Biochemist: Which surface of the target does this binder cover? The target is a bacterial MoaD/ThiS family protein, and the binder is an 80-residue minibinder.

Target: MNIAVEIAFSFKQKMDESYRNLDLPSDATVLEGLHLLADRFPVFRERVFDDTGSIRRNINALINGSNVQFREGLNTVLHAGDRLTVLPPVGGG

Starting binder: SEEEEEEEEERILYRSYNRAMRQLLIFYNEGLLDEFEINKEELDFSEFSKLEDYEEEEKFFLKKLNKLKEIIKKVKKKLQ

Here is the predicted structure of the unmutated complex.
Amino acid sequence: MNIAVEIAFSFKQKMDESYRNLDLPSDATVLEGLHLLADRFPVFRERVFDDTGSIRRNINALINGSNVQFREGLNTVLHAGDRLTVLPPVGGG
Amino acid sequence: SEEEEEEEEERILYRSYNRAMRQLLIFYNEGLLDEFEINKEELDFSEFSKLEDYEEEEKFFLKKLNKLKEIIKKVKKKLQ
């Protein structure tokens, strides 16, 4: 299934525009989408995942504008045509 | 530099958003948003990504953030 991807603020300037569309398996979760982005974009992995491979605590993910913290969190299932917005953690340096 | 100023402004905005979201999530988990008839749709950040200009993106984010802060203020006032 195809998902539109949006990345907030100046961080998106560090990424090639190919991030704006992802093809994911059916029933993929937001977390699986974030892992795919991290696999394709090393700068995204560095910003969003810590050294242990765990997602950083301060990430925010929105589906069609709605923060997933009010749903199933990162385990929220994505559907074809969804728009995933990532507010990456603002880290040191 | 211009990049350092942008990153610092983003950091300030992002910290404020995270603080607001933490408070809203507490209210949500305690059932207070439902009790005071606050729809989750009022918390949405629609159309954020269509803004390619950093200054316009920042203004849009501030507008939505201020709306979240108003909701928090409303809930706190009703709890008094």

Structural biologist: It covers a face running from target F9 and S10, across L87 and V90, to G65 and F70. Binder helix 1 spans that face, a loop lies against target L62 and G65, and helix 3 meets target F9. All structures and outcomes here come from computed models of the complex, not from measurements.

Biochemist: Taking the start as the incumbent, the design to beat, what does F45N/L51Q do?

Structural biologist: Predicted affinity decreases. Binder loop residue F45 rests on target L62 and makes a backbone hydrogen bond with target G65, whereas asparagine only grazes G65. Binder S49 also lets go of target E6. Position 51 has no stable contact either way, so F45N is the likelier cause.

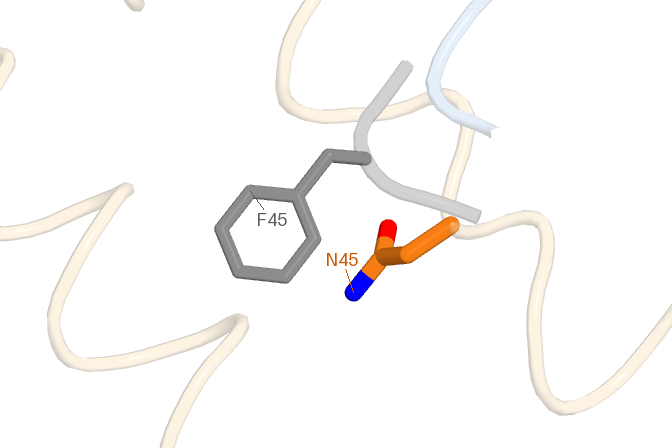
F45N, with the old binder laid onto the new pose, the old side chain gray and the new orange; target residues, blue in close-ups, are too distant to draw here. Only one of the repeated predictions is pictured each time, with dashes for its possible hydrogen bonds; only those that persist from model to model count as bonds in the text.

Biochemist: What about Y14L/L25V, in helix 1?

Structural biologist: It is predicted to be neutral, so the incumbent stays. Leucine keeps the tyrosine's contacts with target L87 and V90 and adds F9 and P88, while valine reaches target F70 as well as Q69. Touching more residues need not improve a design.

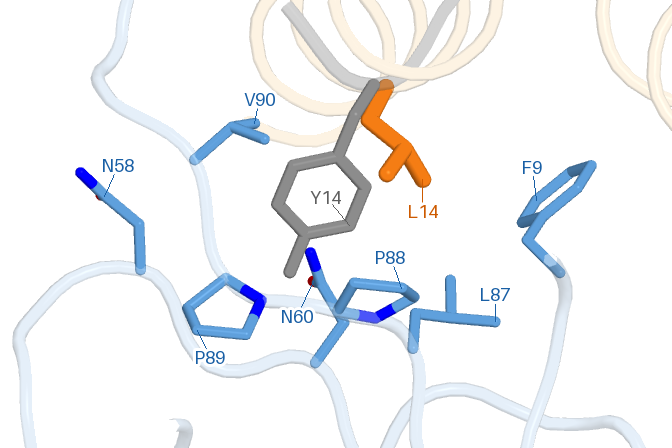
Y14L among target F9, L87, P88 and V90.

Biochemist: And Y17L/K40L?

Structural biologist: This mutant scores level with the incumbent and is set aside. Binder Y17 lies against target N60 and L87 and hydrogen-bonds to N67; leucine merely brushes L87. In the binder loop, L40 gains a contact with target F70, which may offset that loss.

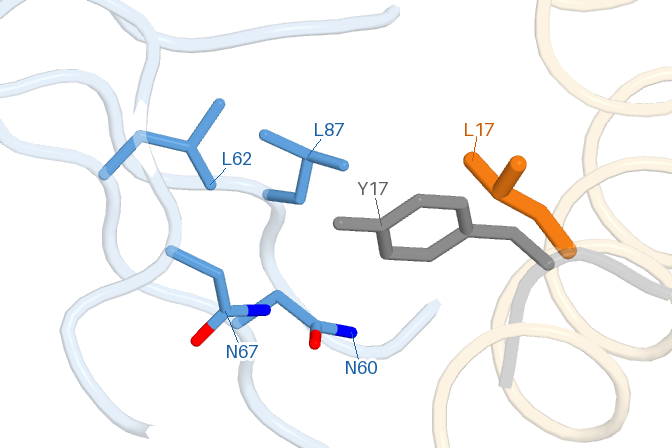
Y17L with target N60, L62, N67 and L87.

Biochemist: How does Y14L/Y54E fare?

Structural biologist: It is expected to be a stronger binder and becomes the incumbent. Binder L14 sits against target F9, P88 and V90. In helix 3, position 54 trades its contact with target F9 for a hydrogen bond to the backbone of target S10. Since Y14L brings no gain alongside L25V, the glutamate may matter, but neither edit is seen alone.

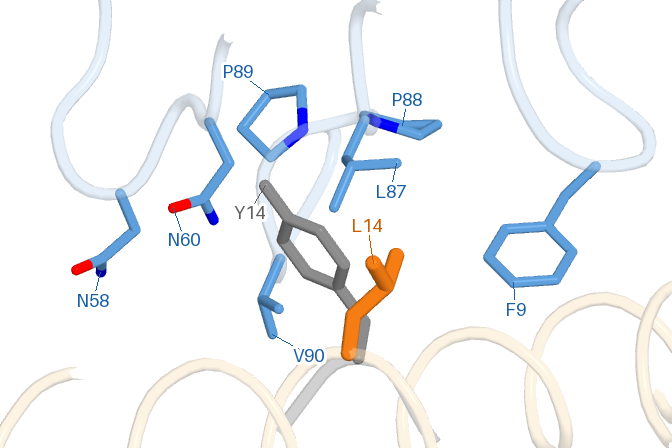
Y14L beside target F9, P88, P89 and V90.

Biochemist: With those carried forward, what does F36Y/F45L/E47P do?

Structural biologist: Predicted affinity is about unchanged, and the edits are not kept. Binder L45 preserves the backbone bond to target G65 and touches target L62, which the incumbent's F45 no longer does. Binder positions 36, in helix 2, and 47, in the loop, make no lasting contact before or after.

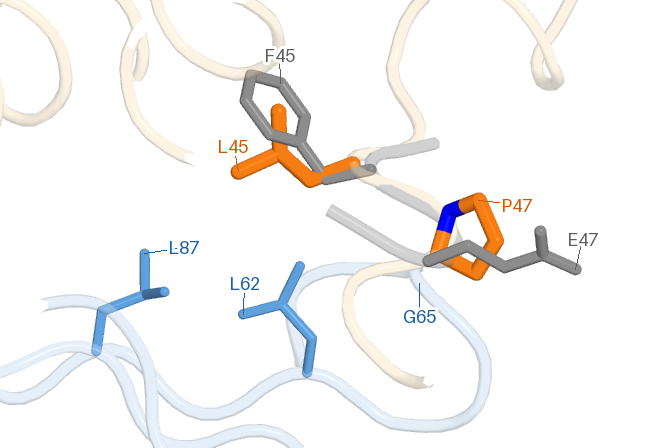
F45L/E47P with target L62, G65 and L87.

Biochemist: What about L13R/F48L?

Structural biologist: It is predicted to be deleterious. Binder L13, in helix 1, touches target F9, and arginine gives that up. The loop's F48 covers target A8, T85 and L87, while leucine hardly reaches L87. Both edits remove nonpolar contact, so either could be responsible.

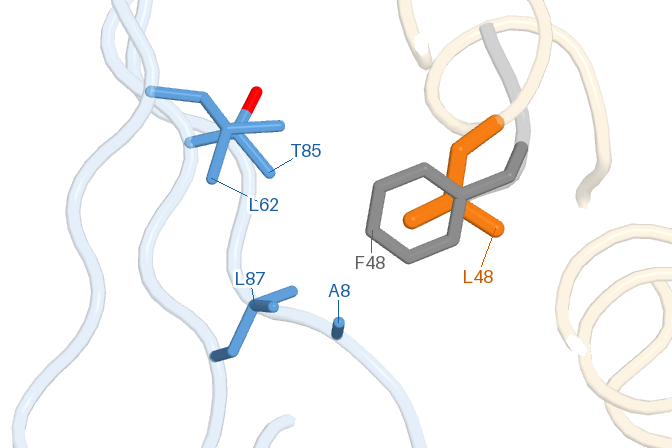
F48L near target A8, L62, T85 and L87.

Biochemist: And E10Y/R15V?

Structural biologist: It scores far below the incumbent, and the binder cannot be placed reliably. In the incumbent's helix 1, E10 hydrogen-bonds to the backbone and side chain of target S10, and R15 leans on target V90. Losing the carboxylate plausibly removes an anchor, but there are no trustworthy new contacts to interpret.

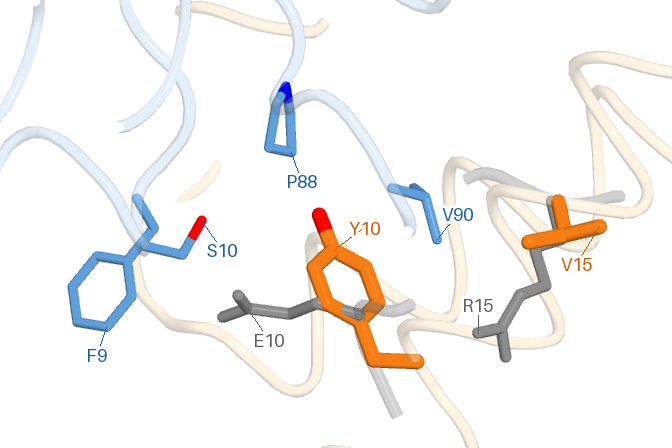
E10Y/R15V with target F9, S10, P88 and V90.

Biochemist: What happens with L25Q/E54F?

Structural biologist: The calculation is indifferent, so the incumbent stands. Binder Q25 hydrogen-bonds to target Q69 and still touches F70, while binder F54 exchanges the bond to target S10 for contact with F9. The pose shifts, and binder F45 loses its backbone bond to target G65. Gains and losses may cancel.

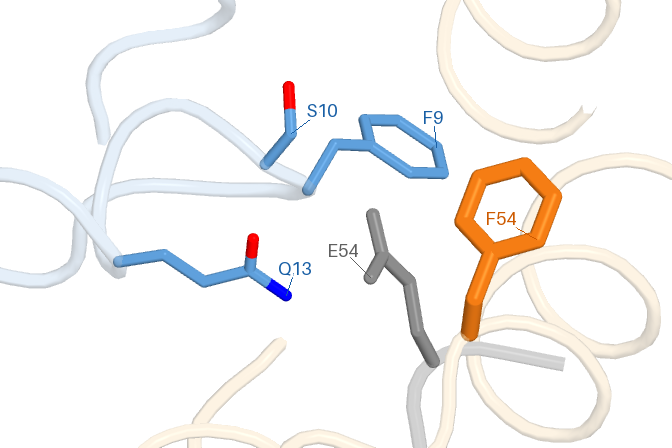
E54F near target F9, S10 and Q13.

Biochemist: How about Y17F/L25Y?

Structural biologist: It is predicted to be neutral and is not adopted. Without the hydroxyl, binder F17 loses the bond to target N67, but its ring stays against N60 and L87. Binder Y25 meets target Q69 and F70 as leucine does. The hydroxyl at 17 looks dispensable, and position 25 tolerant.

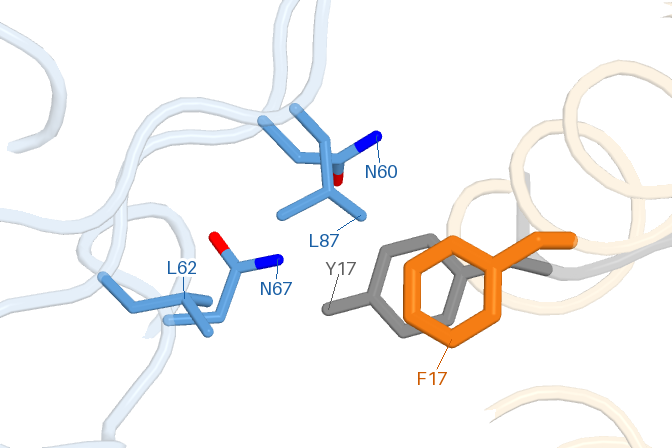
Y17F beside target N60, L62, N67 and L87.

Biochemist: What does E6D/L14F/E54Q do?

Structural biologist: Predicted affinity decreases sharply. Binder Q54 loses the bond to target S10 and only skims Q13, and shortening binder E6 in helix 1 removes a faint touch on the same serine. Binder F14 keeps leucine's partners and adds target L87. The contacts do not explain so large a drop.

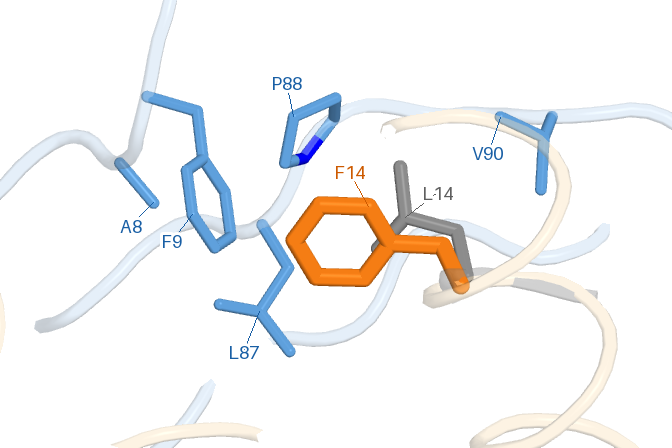
L14F among target A8, F9, L87, P88 and V90.

Biochemist: And L14I/Y17H?

Structural biologist: This mutant is expected to be a much weaker binder. Isoleucine retains target F9 and V90 but loses P88. Histidine stays on target N60 and L87 without bonding to N67, and binder E54 loses its bond to target S10. The neutral Y17F/L25Y mutant loses these contacts too, so I suspect isoleucine's branching near the backbone or histidine's polarity.

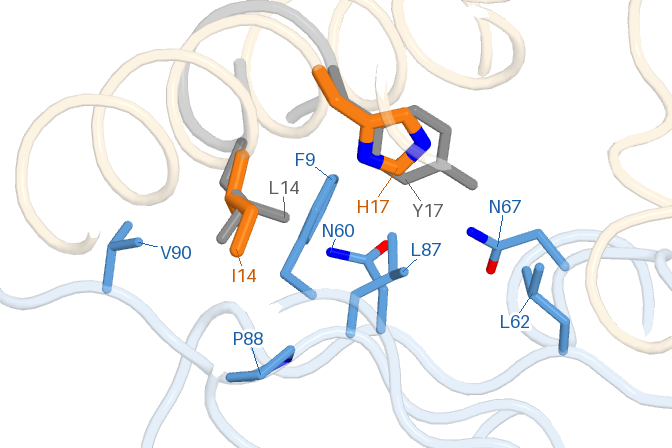
L14I/Y17H with target F9, N60, N67, L87, P88 and V90.

Biochemist: What comes of E9I/F45L?

Structural biologist: It is favored by the calculation and becomes the incumbent. Binder L45 adds nonpolar contact with target L62 and keeps the backbone bond to G65. Binder D44 gains target S66, though binder E54 loses its bond to target S10. F45L also appears in a neutral mutant, so E9I may contribute, but that helix 1 position has no stable target contact to explain how.

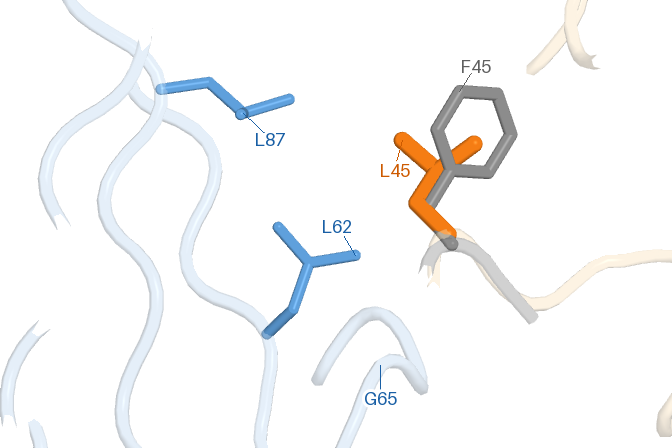
F45L beside target L62, G65 and L87.

Biochemist: From that incumbent, what about L14N/M21A?

Structural biologist: It is strongly disfavored by the calculation, and no dependable binding mode emerges. In the incumbent, L14 nestles among target F9, L87, P88 and V90, and binder M21 meets target F70. A polar amide and a short methyl group probably undermine helix 1 at both hydrophobic patches.

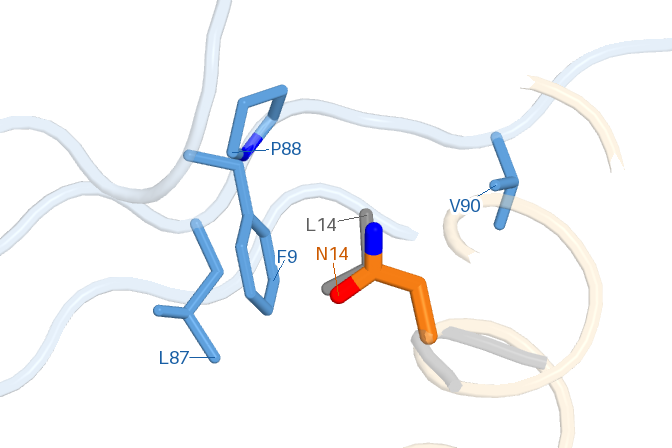
L14N, laid onto the earlier design's pose, with target F9, L87, P88 and V90.

Biochemist: And E47P/E58L/K69E?

Structural biologist: Predicted affinity holds about steady, and the incumbent remains. Binder position 58, in helix 3, touches target F9 as either glutamate or leucine. Binder positions 47 and 69 have no persistent partner on the target, so the interface changes little.

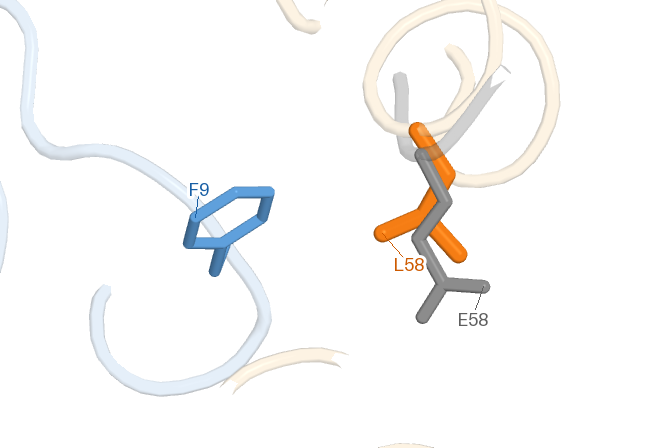
E58L next to target F9.

Biochemist: How does E10Q/F48S compare?

Structural biologist: It scores below the incumbent. Glutamine preserves the hydrogen bonding to target S10, but serine abandons target A8, T85 and L87. As with F48L, losing the large ring is the likelier cause, although the charge at binder position 10 could also count.

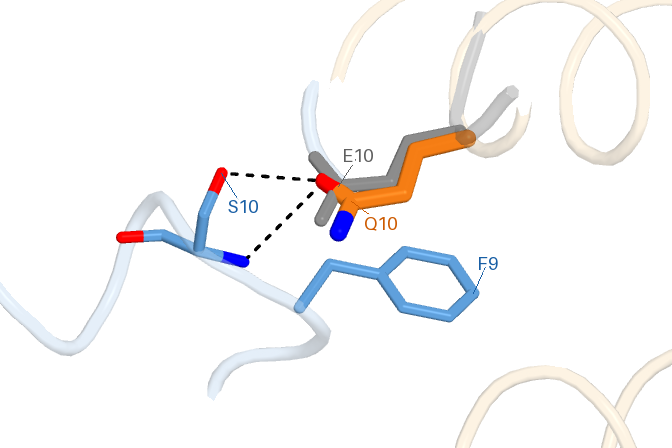
E10Q beside target F9 and S10.

Biochemist: What about E10K/Y28A/D44N?

Structural biologist: It is expected to be a weaker binder. Lysine still bonds to the side chain of target S10 but not its backbone, perhaps because it cannot accept a hydrogen bond from a backbone amide. Binder A28 still touches target F70, though with a much smaller side chain, and binder N44 keeps target G65 and S66.

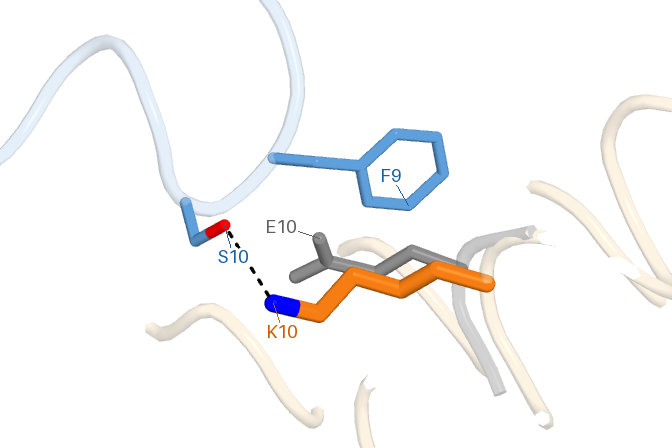
E10K with target F9 and S10.

Biochemist: And R11K/L45M?

Structural biologist: It is predicted to be neutral and is left behind. In helix 1, lysine only grazes target V90, where arginine rests against it. Methionine reproduces leucine's contact with target L62 and the backbone bond to G65, suggesting that several hydrophobic shapes fit there.

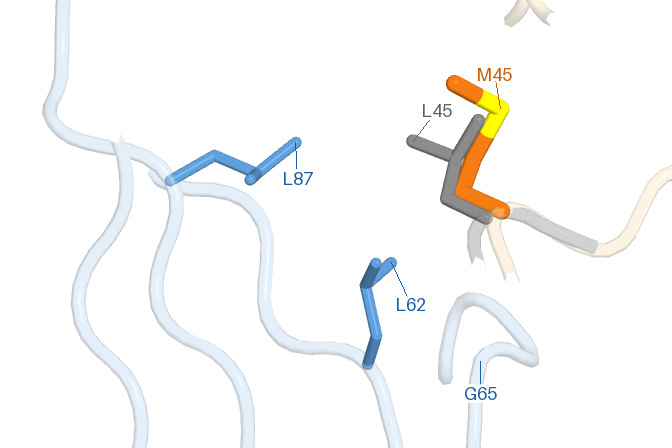
L45M near target L62, G65 and L87.

Biochemist: What does L25V/D44K/F61W do?

Structural biologist: Predicted affinity increases, and this mutant becomes the incumbent. In helix 3, binder F61 touches only target F9, whereas the larger tryptophan spans A8, F9 and L87. Binder V25 keeps target Q69 and F70, and binder K44 keeps target G65 but loses S66. Binder F48 gains a backbone hydrogen bond to target E6, although binder E47 now brings a like charge near that glutamate. Broader hydrophobic cover by tryptophan is a plausible explanation, but the edits are not separated.

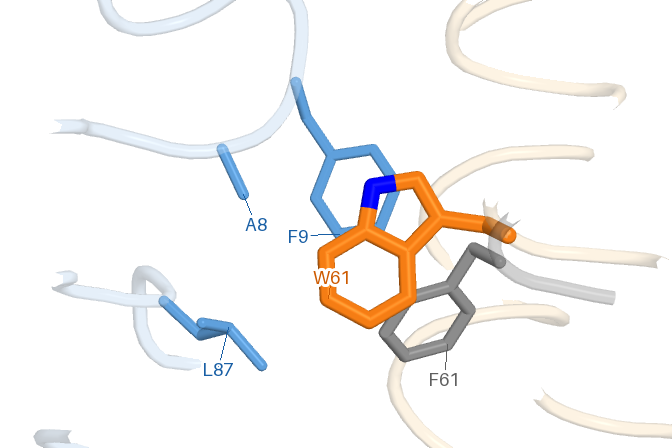
F61W against target A8, F9 and L87.

Biochemist: Which design is best overall?

Structural biologist: This incumbent, which carries E9I/Y14L/L25V/D44K/F45L/Y54E/F61W. It is expected to be a far stronger binder than the start, and its interface is modelled with confidence.

Final binder: SEEEEEEEIERILLRSYNRAMRQLVIFYNEGLLDEFEINKEELKLSEFSKLEDEEEEEKFWLKKLNKLKEIIKKVKKKLQ

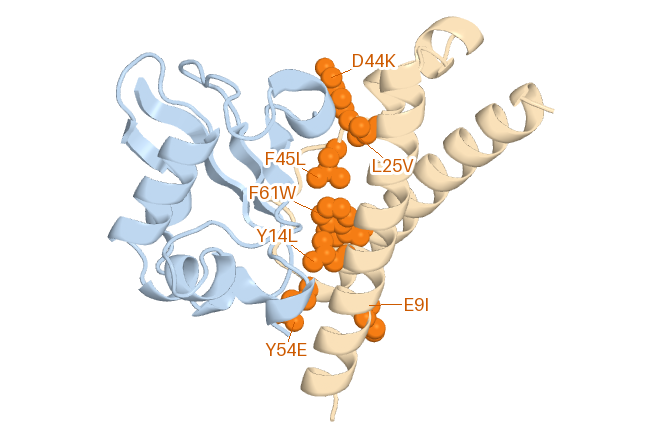
The whole final complex, with the target pale blue, the binder pale orange and side chains that differ from the start as orange spheres.

Biochemist: So what does this target want from a binder?

Structural biologist: The predictions favor hydrophobic cover around target A8, F9, L87 and V90, though grouped edits make each assignment an inference. On the binder, that means leucine at 14, phenylalanine at 48 and tryptophan at 61. They also favor a hydrogen-bond acceptor, preferably glutamate, at binder 10 for target S10, and a hydrophobic residue such as leucine or methionine at binder 45, against target L62 with its backbone bonded to G65. The best design also has M21 against target F70 and glutamate at 54, whose partner varies.

Binder position 25 is permissive, and 17 accepts tyrosine or phenylalanine. The binder edits to avoid are those found in disfavored mutants, chiefly asparagine at 14 or 45, isoleucine or phenylalanine at 14, arginine at 13, histidine at 17, smaller side chains at 21 or 48, and tyrosine or lysine at 10.